# Mutating a minibinder against a putative viral endodeoxyribonuclease

The binder covered a surface where a lysine-rich loop, neighboring strands and one face of a helix presented both hydrophobic and charged side chains. This surface belonged to a putative crossover junction endodeoxyribonuclease from a prokaryotic dsDNA virus.

Target sequence: MSKVLRIDCPVVVLIPRKTKEPKKFRVNLNYTNNAHYLEYNKAKKLFKDMVEQILKDTGQDHIKFTKPVDVTAKLYKQSRRRSDKHNFIAANTKFLYDALTELGVLIDDNDDYVKMEVLHETEVDKDNPRVSYVFTERDEV

The starting binder, 69 residues long, made contact through its second and third helices.

Starting sequence: NLENLPFEEQEKEYLRMASNAKSITELSYIVSRVGYVYEKNKDAGSPDAAKFLKLFMKLASRYMEAKEQ

Here is the predicted structure of the unmutated complex.
Amino acid sequence: MSKVLRIDCPVVVLIPRKTKEPKKFRVNLNYTNNAHYLEYNKAKKLFKDMVEQILKDTGQDHIKFTKPVDVTAKLYKQSRRRSDKHNFIAANTKFLYDALTELGVLIDDNDDYVKMEVLHETEVDKDNPRVSYVFTERDEV
Amino acid sequence: NLENLPFEEQEKEYLRMASNAKSITELSYIVSRVGYVYEKNKDAGSPDAAKFLKLFMKLASRYMEAKEQ
């Protein structure tokens, strides 16, 4: 029976501050390429913590892939404004793959373990912008 | 002092504050405070850290939803 993992990931990470509003860290290449390294590292760590908690809350914290996976990703945008979906998905996917590898869900995120990657047509969801992923373990090798 | 109370009492107070927030800015300060408390508990190895993370994510979701409207 093939293992399947489903996770919706945020496109913004709120970096907490002691006495101020949180800093909005946008998970897209335009933002992450220009972010200060301390902010970037805080956002990645918090993103991983959130991923781990989402897996626990959805009963998926036991899933560990021991075979290669195929991945689908679908971006739900905040608005119809033209944007390069690859900037959003590439940054988000890098954060997610790093988190899942560190958590032991993926063995590694190289070509041996992540095989097919499919980007769905984008959709608009103003109230809940996200990247929605499905990981499907291959039955063989 | 709120930080000296058991998690369940802290959670009740933060949820009360969020429900009574009179602006999105006030809600954002509450979200940021809970996130900060999470980080302190995580750094200290507290068994409550995961509970504060769940609370933070819940409040962050409320804040992001309110801001979008």
């Amino acid at each position: 029976m093939s293992k399947v993992l489903r996770i919706d990931c945020p496109v913004v990470v709120l970096i907490p501050r002691k006495t101020k509003e949180p800093k909005k860290f946008r998970v897209n290449l335009n933002y992450t390429n220009n972010a200060h390294y301390l902010e970037y590292n805080k956002a990645k760590k918090l993103f991983k913590d959130m991923v781990e908690q989402i897996l626990k809350d959805t009963g998926q914290d036991h899933i560990k892939f021991t075979k290669p996976v195929d991945v689908t990703a679908k971006l739900y945008k905040q608005s119809r404004r033209r944007s390069d979906k690859h900037n959003f998905i590439a940054a988000n996917t890098k954060f997610l793959y790093d988190a899942l590898t560190e958590l032991g869900v993926l063995i590694d995120d190289n070509d041996d373990y992540v095989k097919m990657e499919v980007l769905h047509e984008t959709e608009v969801d103003k109230d809940n912008p996200r990247v929605s992923y499905v990981f499907t373990e291959r039955d063989e090798v | 002092n709120l930080e000296n109370l058991p998690f369940e009492e802290q959670e009740k107070e933060y949820l009360r504050m969020a429900s009574n927030a009179k602006s999105i800015t006030e809600l954002s300060y509450i979200v940021s405070r809970v996130g900060y408390v999470y980080e302190k508990n995580k750094d200290a190895g507290s068994p409550d850290a995961a509970k504060f993370l769940k609370l933070f994510m819940k409040l962050a979701s409320r804040y992001m939803e309110a801001k979008e409207q």

All structures and outcomes here came from computation, and no affinity was measured. Each trial was compared with the parent, the best design up to that point. Residues belong to the binder unless marked as the target's.

## Trial 1: tyrosine 29 to serine, tyrosine 36 to aspartate

On helix 2, Tyr29 lay against target Lys20 and Glu21, and Tyr36 against target Lys18. Predicted affinity was far lower. No reliable binding arrangement emerged, possibly because short polar side chains could not replace rings resting on the loop.

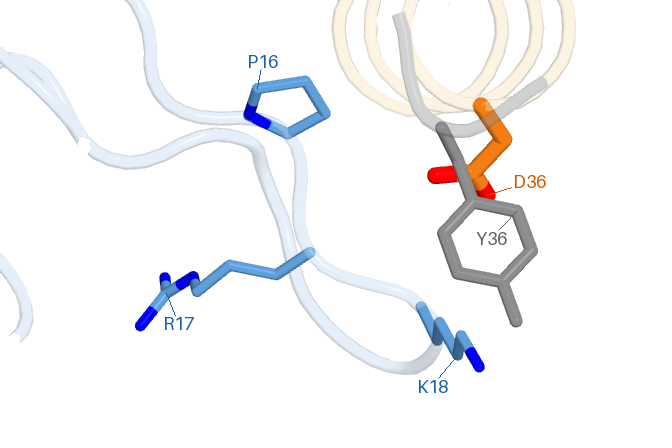
Tyrosine 36 to aspartate near target Pro16, Arg17 and Lys18, with the old side chain gray, the new one orange and target residues blue. In every panel, a dashed line is a polar contact in that particular model; a bond that most other predictions lack is treated as absent in the text.

## Trial 2: serine 28 to tyrosine, isoleucine 30 to valine, serine 32 to alanine, tyrosine 36 to aspartate

Ser28 hydrogen-bonded to target Glu21, and Ser32 to the backbone of target Arg17 and Lys20. Ile30 had no steady contact, while Tyr36 met target Lys18. The modelled interaction got much weaker, and the binder's placement became uncertain. Losing the Ser32 hydroxyl or the Tyr36 ring may have contributed.

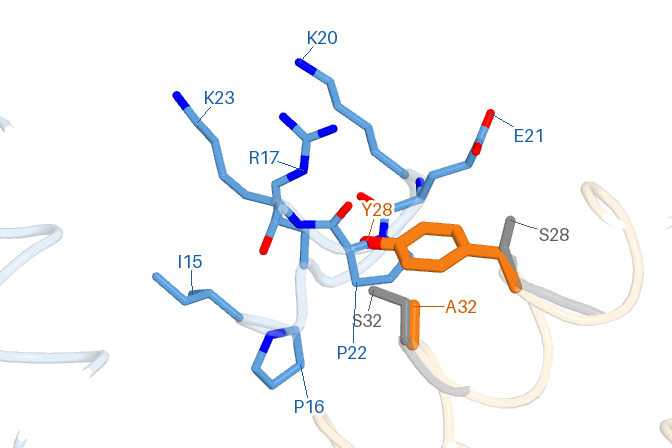
Serine 28 to tyrosine and serine 32 to alanine, overlaid on the parent's pose near target Arg17, Lys20 and Glu21.

## Trial 3: tyrosine 38 to asparagine, phenylalanine 56 to leucine

Tyr38 hydrogen-bonded to target Asp49, and Phe56, on helix 3, touched target Leu14 and Leu46. The pair was predicted to be very harmful. The complex was left unresolved, perhaps because the smaller side chains fell short of these partners.

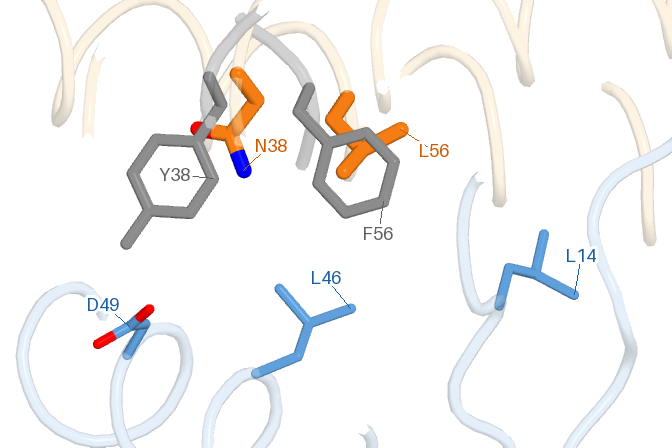
Tyrosine 38 to asparagine and phenylalanine 56 to leucine, with target Leu14, Leu46 and Asp49.

## Trial 4: phenylalanine 56 to methionine, alanine 60 to leucine

Phe56 bridged target Leu14 and Leu46, while Ala60 grazed that same Leu14. Predicted affinity was lower. Met56 touched target Leu46 and Met50, leaving target Leu14 to Leu60, and Ser32 lost its bond to the target Lys20 backbone. Repacking the hydrophobic center may have disturbed the fit at the loop.

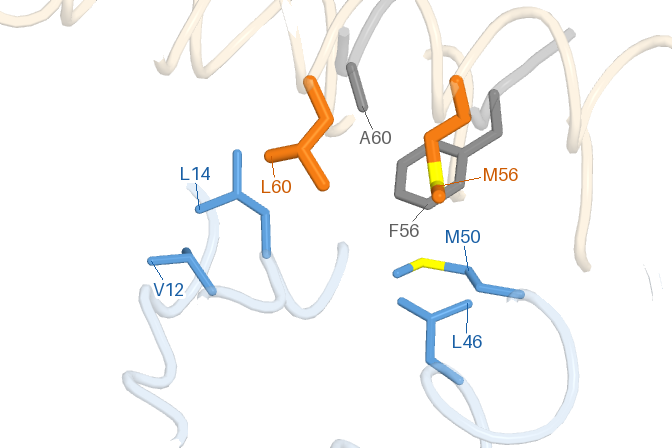
Phenylalanine 56 to methionine and alanine 60 to leucine, with target Leu14, Leu46 and Met50.

## Trial 5: tyrosine 63 to aspartate, glutamate 68 to tyrosine

Late in helix 3, Tyr63 rested on target Leu14 and Lys24, and Glu68 hydrogen-bonded to target Gln78. The modelled interaction weakened sharply. Although Tyr68 bonded to target Lys24, Asp63 only brushed target Leu14 and Pro22. A short, charged group was probably poor cover for a hydrophobic patch.

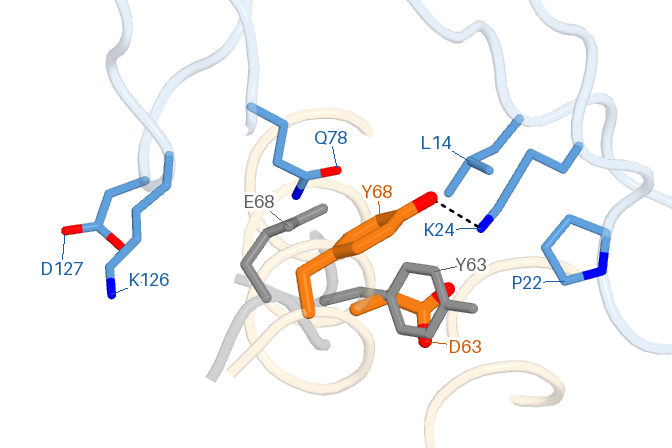
Tyrosine 63 to aspartate and glutamate 68 to tyrosine, with target Leu14, Lys24 and Gln78.

## Trial 6: tyrosine 36 to tryptophan, lysine 42 to methionine, tyrosine 63 to arginine, glutamine 69 to methionine

Tyr36 touched target Lys18, Lys42 formed a salt bridge with target Asp49, Tyr63 covered target Leu14 and Lys24, and Gln69 skimmed target Asp127. The set was predicted to be harmful. Trp36 kept its contact, but Met69 had no steady partner and Arg63 scarcely reached target Leu14. That thinner packing, or the salt bridge lost with neutral Met42, could explain the decline.

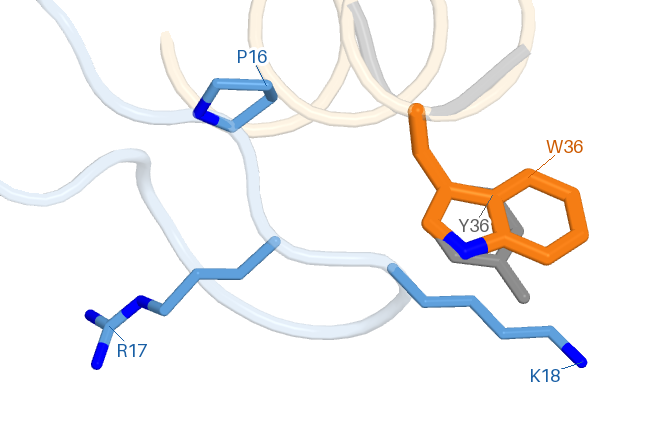
Tyrosine 36 to tryptophan beside target Pro16, Arg17 and Lys18.

## Trial 7: serine 32 to lysine, leucine 53 to histidine

Ser32 bonded to the target loop's backbone, and Leu53, on helix 3, leaned on target Asp49 and Gln53. Predicted affinity fell steeply, and no dependable complex was obtained. Lysine may have been too long for serine's place, and it brought positive charge to an already basic loop.

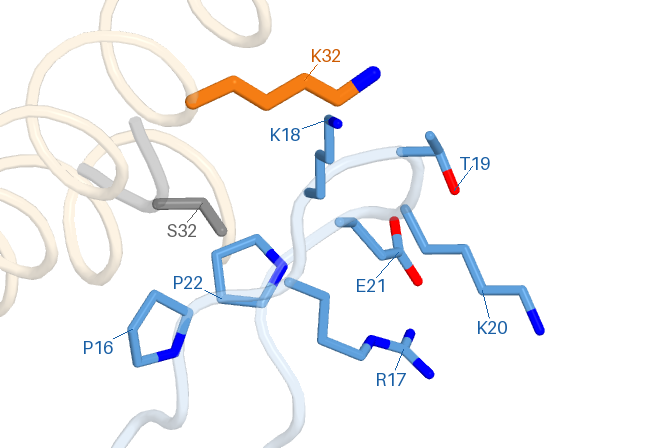
Serine 32 to lysine beside the target loop from Pro16 to Pro22.

## Trial 8: serine 32 to leucine, tyrosine 36 to leucine, tyrosine 38 to phenylalanine, glutamate 68 to aspartate

Ser32 and Tyr36 held the target loop, while Tyr38 and Glu68 hydrogen-bonded to target Asp49 and Gln78, respectively. These mutations were predicted to be severely harmful. The binder found no convincing position, plausibly because Leu32 and Phe38 lacked the hydroxyls that had anchored helix 2.

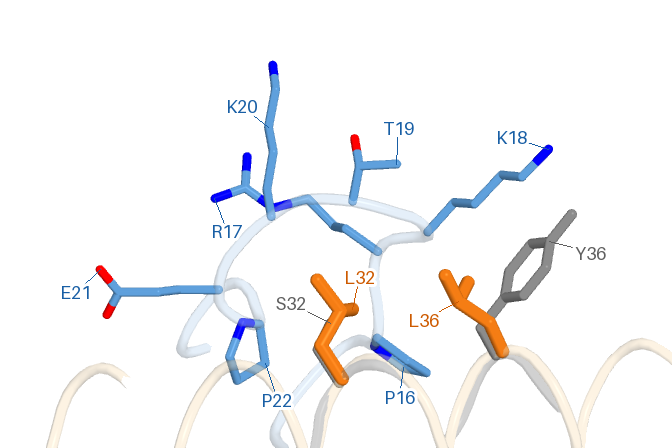
Serine 32 and tyrosine 36 to leucine, overlaid on the parent's pose near target Arg17, Lys18 and Lys20.

## Trial 9: serine 32 to lysine, methionine 57 to valine

Ser32 sat against the target loop, and Met57, on helix 3, spanned target Met50, Gln53 and Ile54. Predicted affinity was much lower, with no trustworthy structure. Sharing Lys32 with trial 7 cast suspicion on that residue, though valine also lacked methionine's reach.

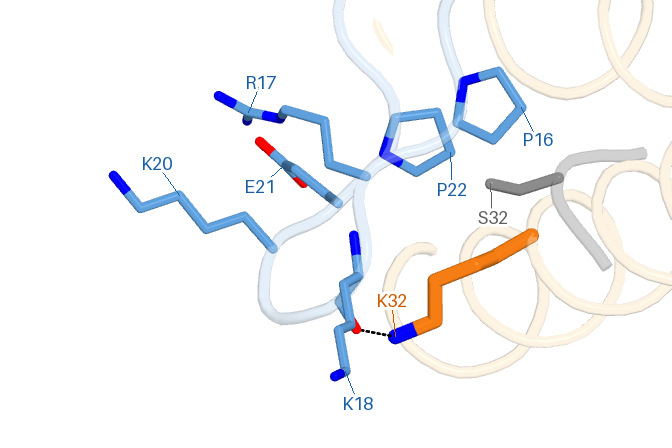
Serine 32 to lysine near target Arg17, Lys20 and Glu21.

## Trial 10: tyrosine 29 to asparagine, alanine 50 to serine, leucine 53 to glycine, glutamate 68 to valine

Tyr29 contacted target Lys20 and Glu21, and Glu68 bonded to target Gln78. Ala50 grazed target Gln53, while Leu53 pressed on it and on target Asp49. The modelled interaction became far weaker, and the docking was unclear. Gly53 was a plausible cause, since glycine offers no side chain for packing and tends to destabilize helices.

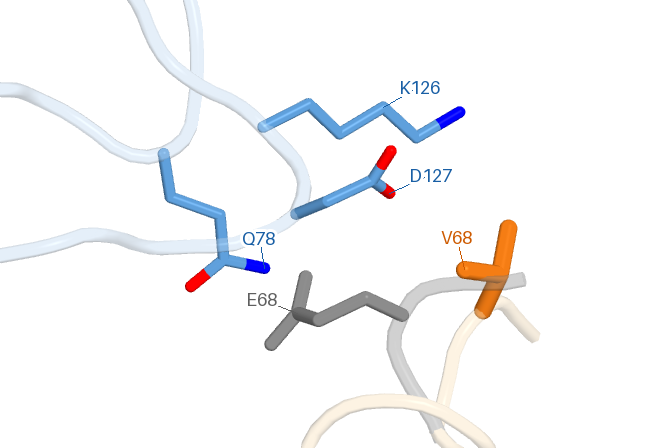
Glutamate 68 to valine, overlaid on the parent's pose near target Gln78, Lys126 and Asp127.

## Trial 11: isoleucine 24 to proline, serine 28 to glycine

Early in helix 2, Ile24 had no steady partner, and Ser28 hydrogen-bonded to target Glu21. Predicted affinity was higher, and this variant became the parent. Both new residues touched the loop only lightly, but Thr25 now met target Glu21, Val31 met target Pro22, and Ser32 shifted its packing to target Pro16. Gly28 may have let the loop settle differently, while proline is often tolerated at a helix's start. Neither was tested alone.

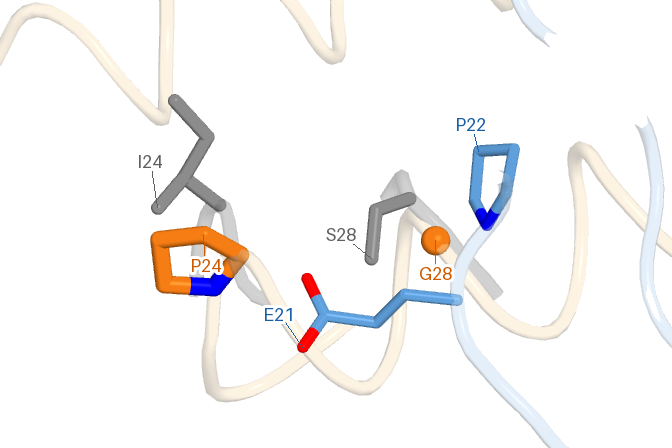
Isoleucine 24 to proline and serine 28 to glycine, with target Glu21 and Pro22.

## Trial 12: serine 32 to valine, lysine 42 to histidine, alanine 50 to tyrosine, tyrosine 63 to tryptophan

Ser32 still bonded to the target backbone, Lys42 paired with target Asp49, and Ala50 skimmed target Gln53. Tyr63 now touched target Leu14 and Pro22 and hydrogen-bonded to target Glu21. The combination was predicted to be highly harmful. No credible arrangement remained, perhaps because added bulk coincided with the removal of polar anchors.

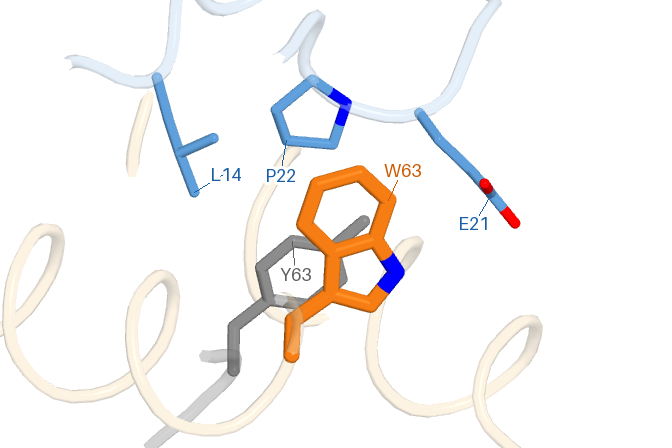
Tyrosine 63 to tryptophan beside target Leu14, Glu21 and Pro22.

## Trial 13: tyrosine 29 to lysine, phenylalanine 52 to histidine, glutamate 65 to arginine, glutamate 68 to alanine

Tyr29 lay on target Lys20 and Glu21, and Glu68 bonded to target Gln78. Phe52 and Glu65, both on helix 3, lacked steady contacts. The modelled interaction got stronger, and all four mutations passed into the new parent.

Lys29 still touched target Lys20, so a ring was not essential there. His52 made no lasting contact, Ala68 grazed target Gln78 and Lys126, and Arg65 reached target Asp127. Replacing negative with positive charge near that aspartate may have helped, though no mutation could be credited separately.

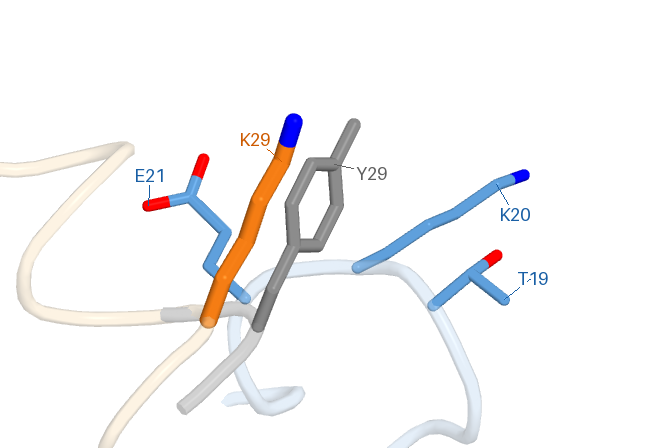
Tyrosine 29 to lysine beside target Thr19, Lys20 and Glu21.

## Trial 14: serine 32 to methionine, glycine 35 to tryptophan, tyrosine 36 to asparagine, tyrosine 38 to arginine

Ser32 bonded to the loop backbone, Gly35 brushed target Pro16, Tyr36 covered target Pro16 through Lys18, and Tyr38 bonded to target Asp49. Predicted affinity dropped greatly. Trp35 reached target Pro16 and Leu46, and Arg38 formed a salt bridge with target Asp49. However, Met32 packed without hydrogen bonding and Asn36 lost hold of the loop, which probably outweighed those gains.

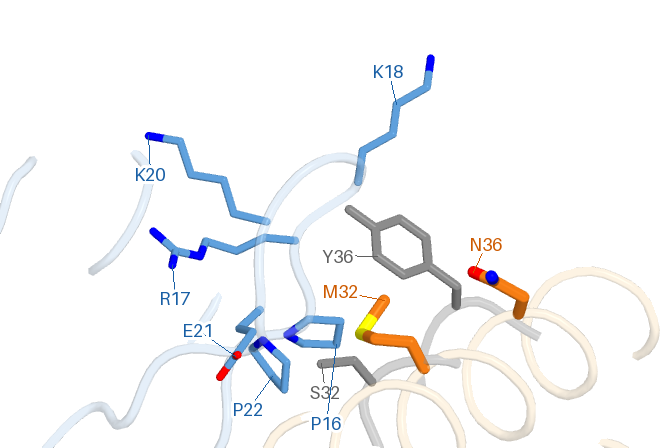
Serine 32 to methionine and tyrosine 36 to asparagine, with target Pro16, Arg17, Lys18 and Lys20.

## Trial 15: lysine 29 to arginine, methionine 57 to tyrosine, alanine 60 to proline, arginine 65 to lysine

Lys29 touched target Lys20, Met57 spanned target Met50, Gln53 and Ile54, Ala60 grazed target Leu14, and Arg65 met target Asp127. The modelled interaction was much weaker. Arg29 kept its partner and Pro60 contacted target Leu14, but Tyr57 made only glancing contacts and Lys65 no steady ones. Besides these losses, a mid-helix proline may have distorted helix 3.

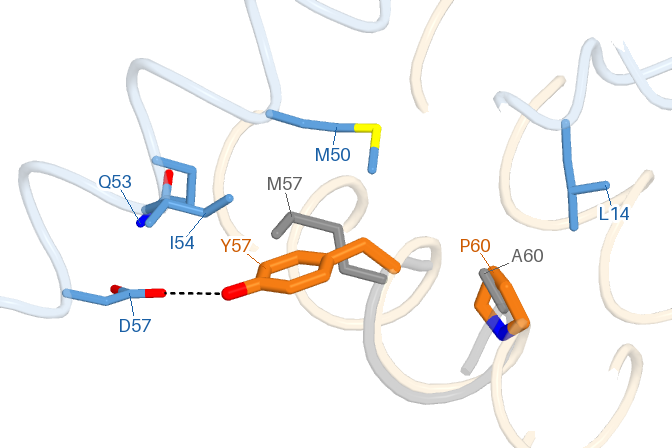
Methionine 57 to tyrosine and alanine 60 to proline, with target Leu14, Met50 and Ile54.

## Trial 16: lysine 54 to arginine, methionine 64 to leucine

On helix 3, Lys54 touched target Gln53 and formed a salt bridge with target Asp57, while Met64 covered target Val12, Leu14 and Lys24. The pair was predicted to be harmless, with no clear gain, so the parent was retained. Arg54 kept the salt bridge and Leu64 still met target Val12 and Leu14, suggesting that the chemistry that mattered was preserved.

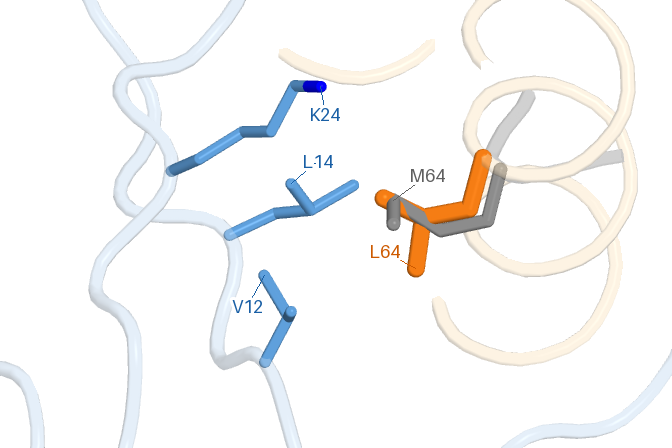
Methionine 64 to leucine beside target Val12, Leu14 and Lys24.

## What this target wants from a binder

The best design came from trial 13. It carried Pro24, Gly28, Lys29, His52, Arg65 and Ala68, and its interface was confidently modelled, with higher predicted affinity than the start.

Final sequence: NLENLPFEEQEKEYLRMASNAKSPTELGKIVSRVGYVYEKNKDAGSPDAAKHLKLFMKLASRYMRAKAQ

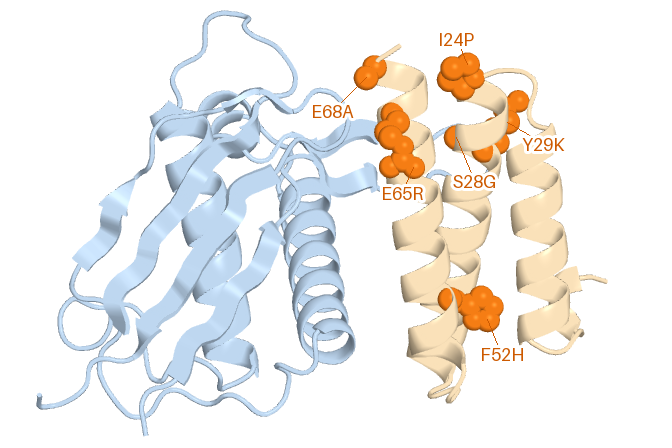
The final complex, with the target pale blue, the binder pale orange and side chains that differ from the start as orange spheres.

Because mutations always came in groups, preferences at single positions remained inferences. At the target loop, the predictions favored a small hydrogen-bonding serine at 32, an aromatic ring at 36, and glycine at 28 together with proline at 24.

In the center, they favored hydrophobic packing: Phe56 on target Leu14, Pro16 and Leu46, Leu53 and flexible Met57 on the target helix, and methionine or leucine at 64 on target Val12 and Leu14. Tyr63 both covered target Leu14 and bonded to target Glu21.

Around this center, they favored partners for the target's acidic residues: Tyr38 and Lys42 for Asp49, lysine or arginine at 54 for Asp57, Arg65 for Asp127, and Lys67 for Glu21. The predictions argued against replacing Ser32, shrinking residues 36, 53, 56 or 57, putting charge at 63, or placing proline midway along helix 3.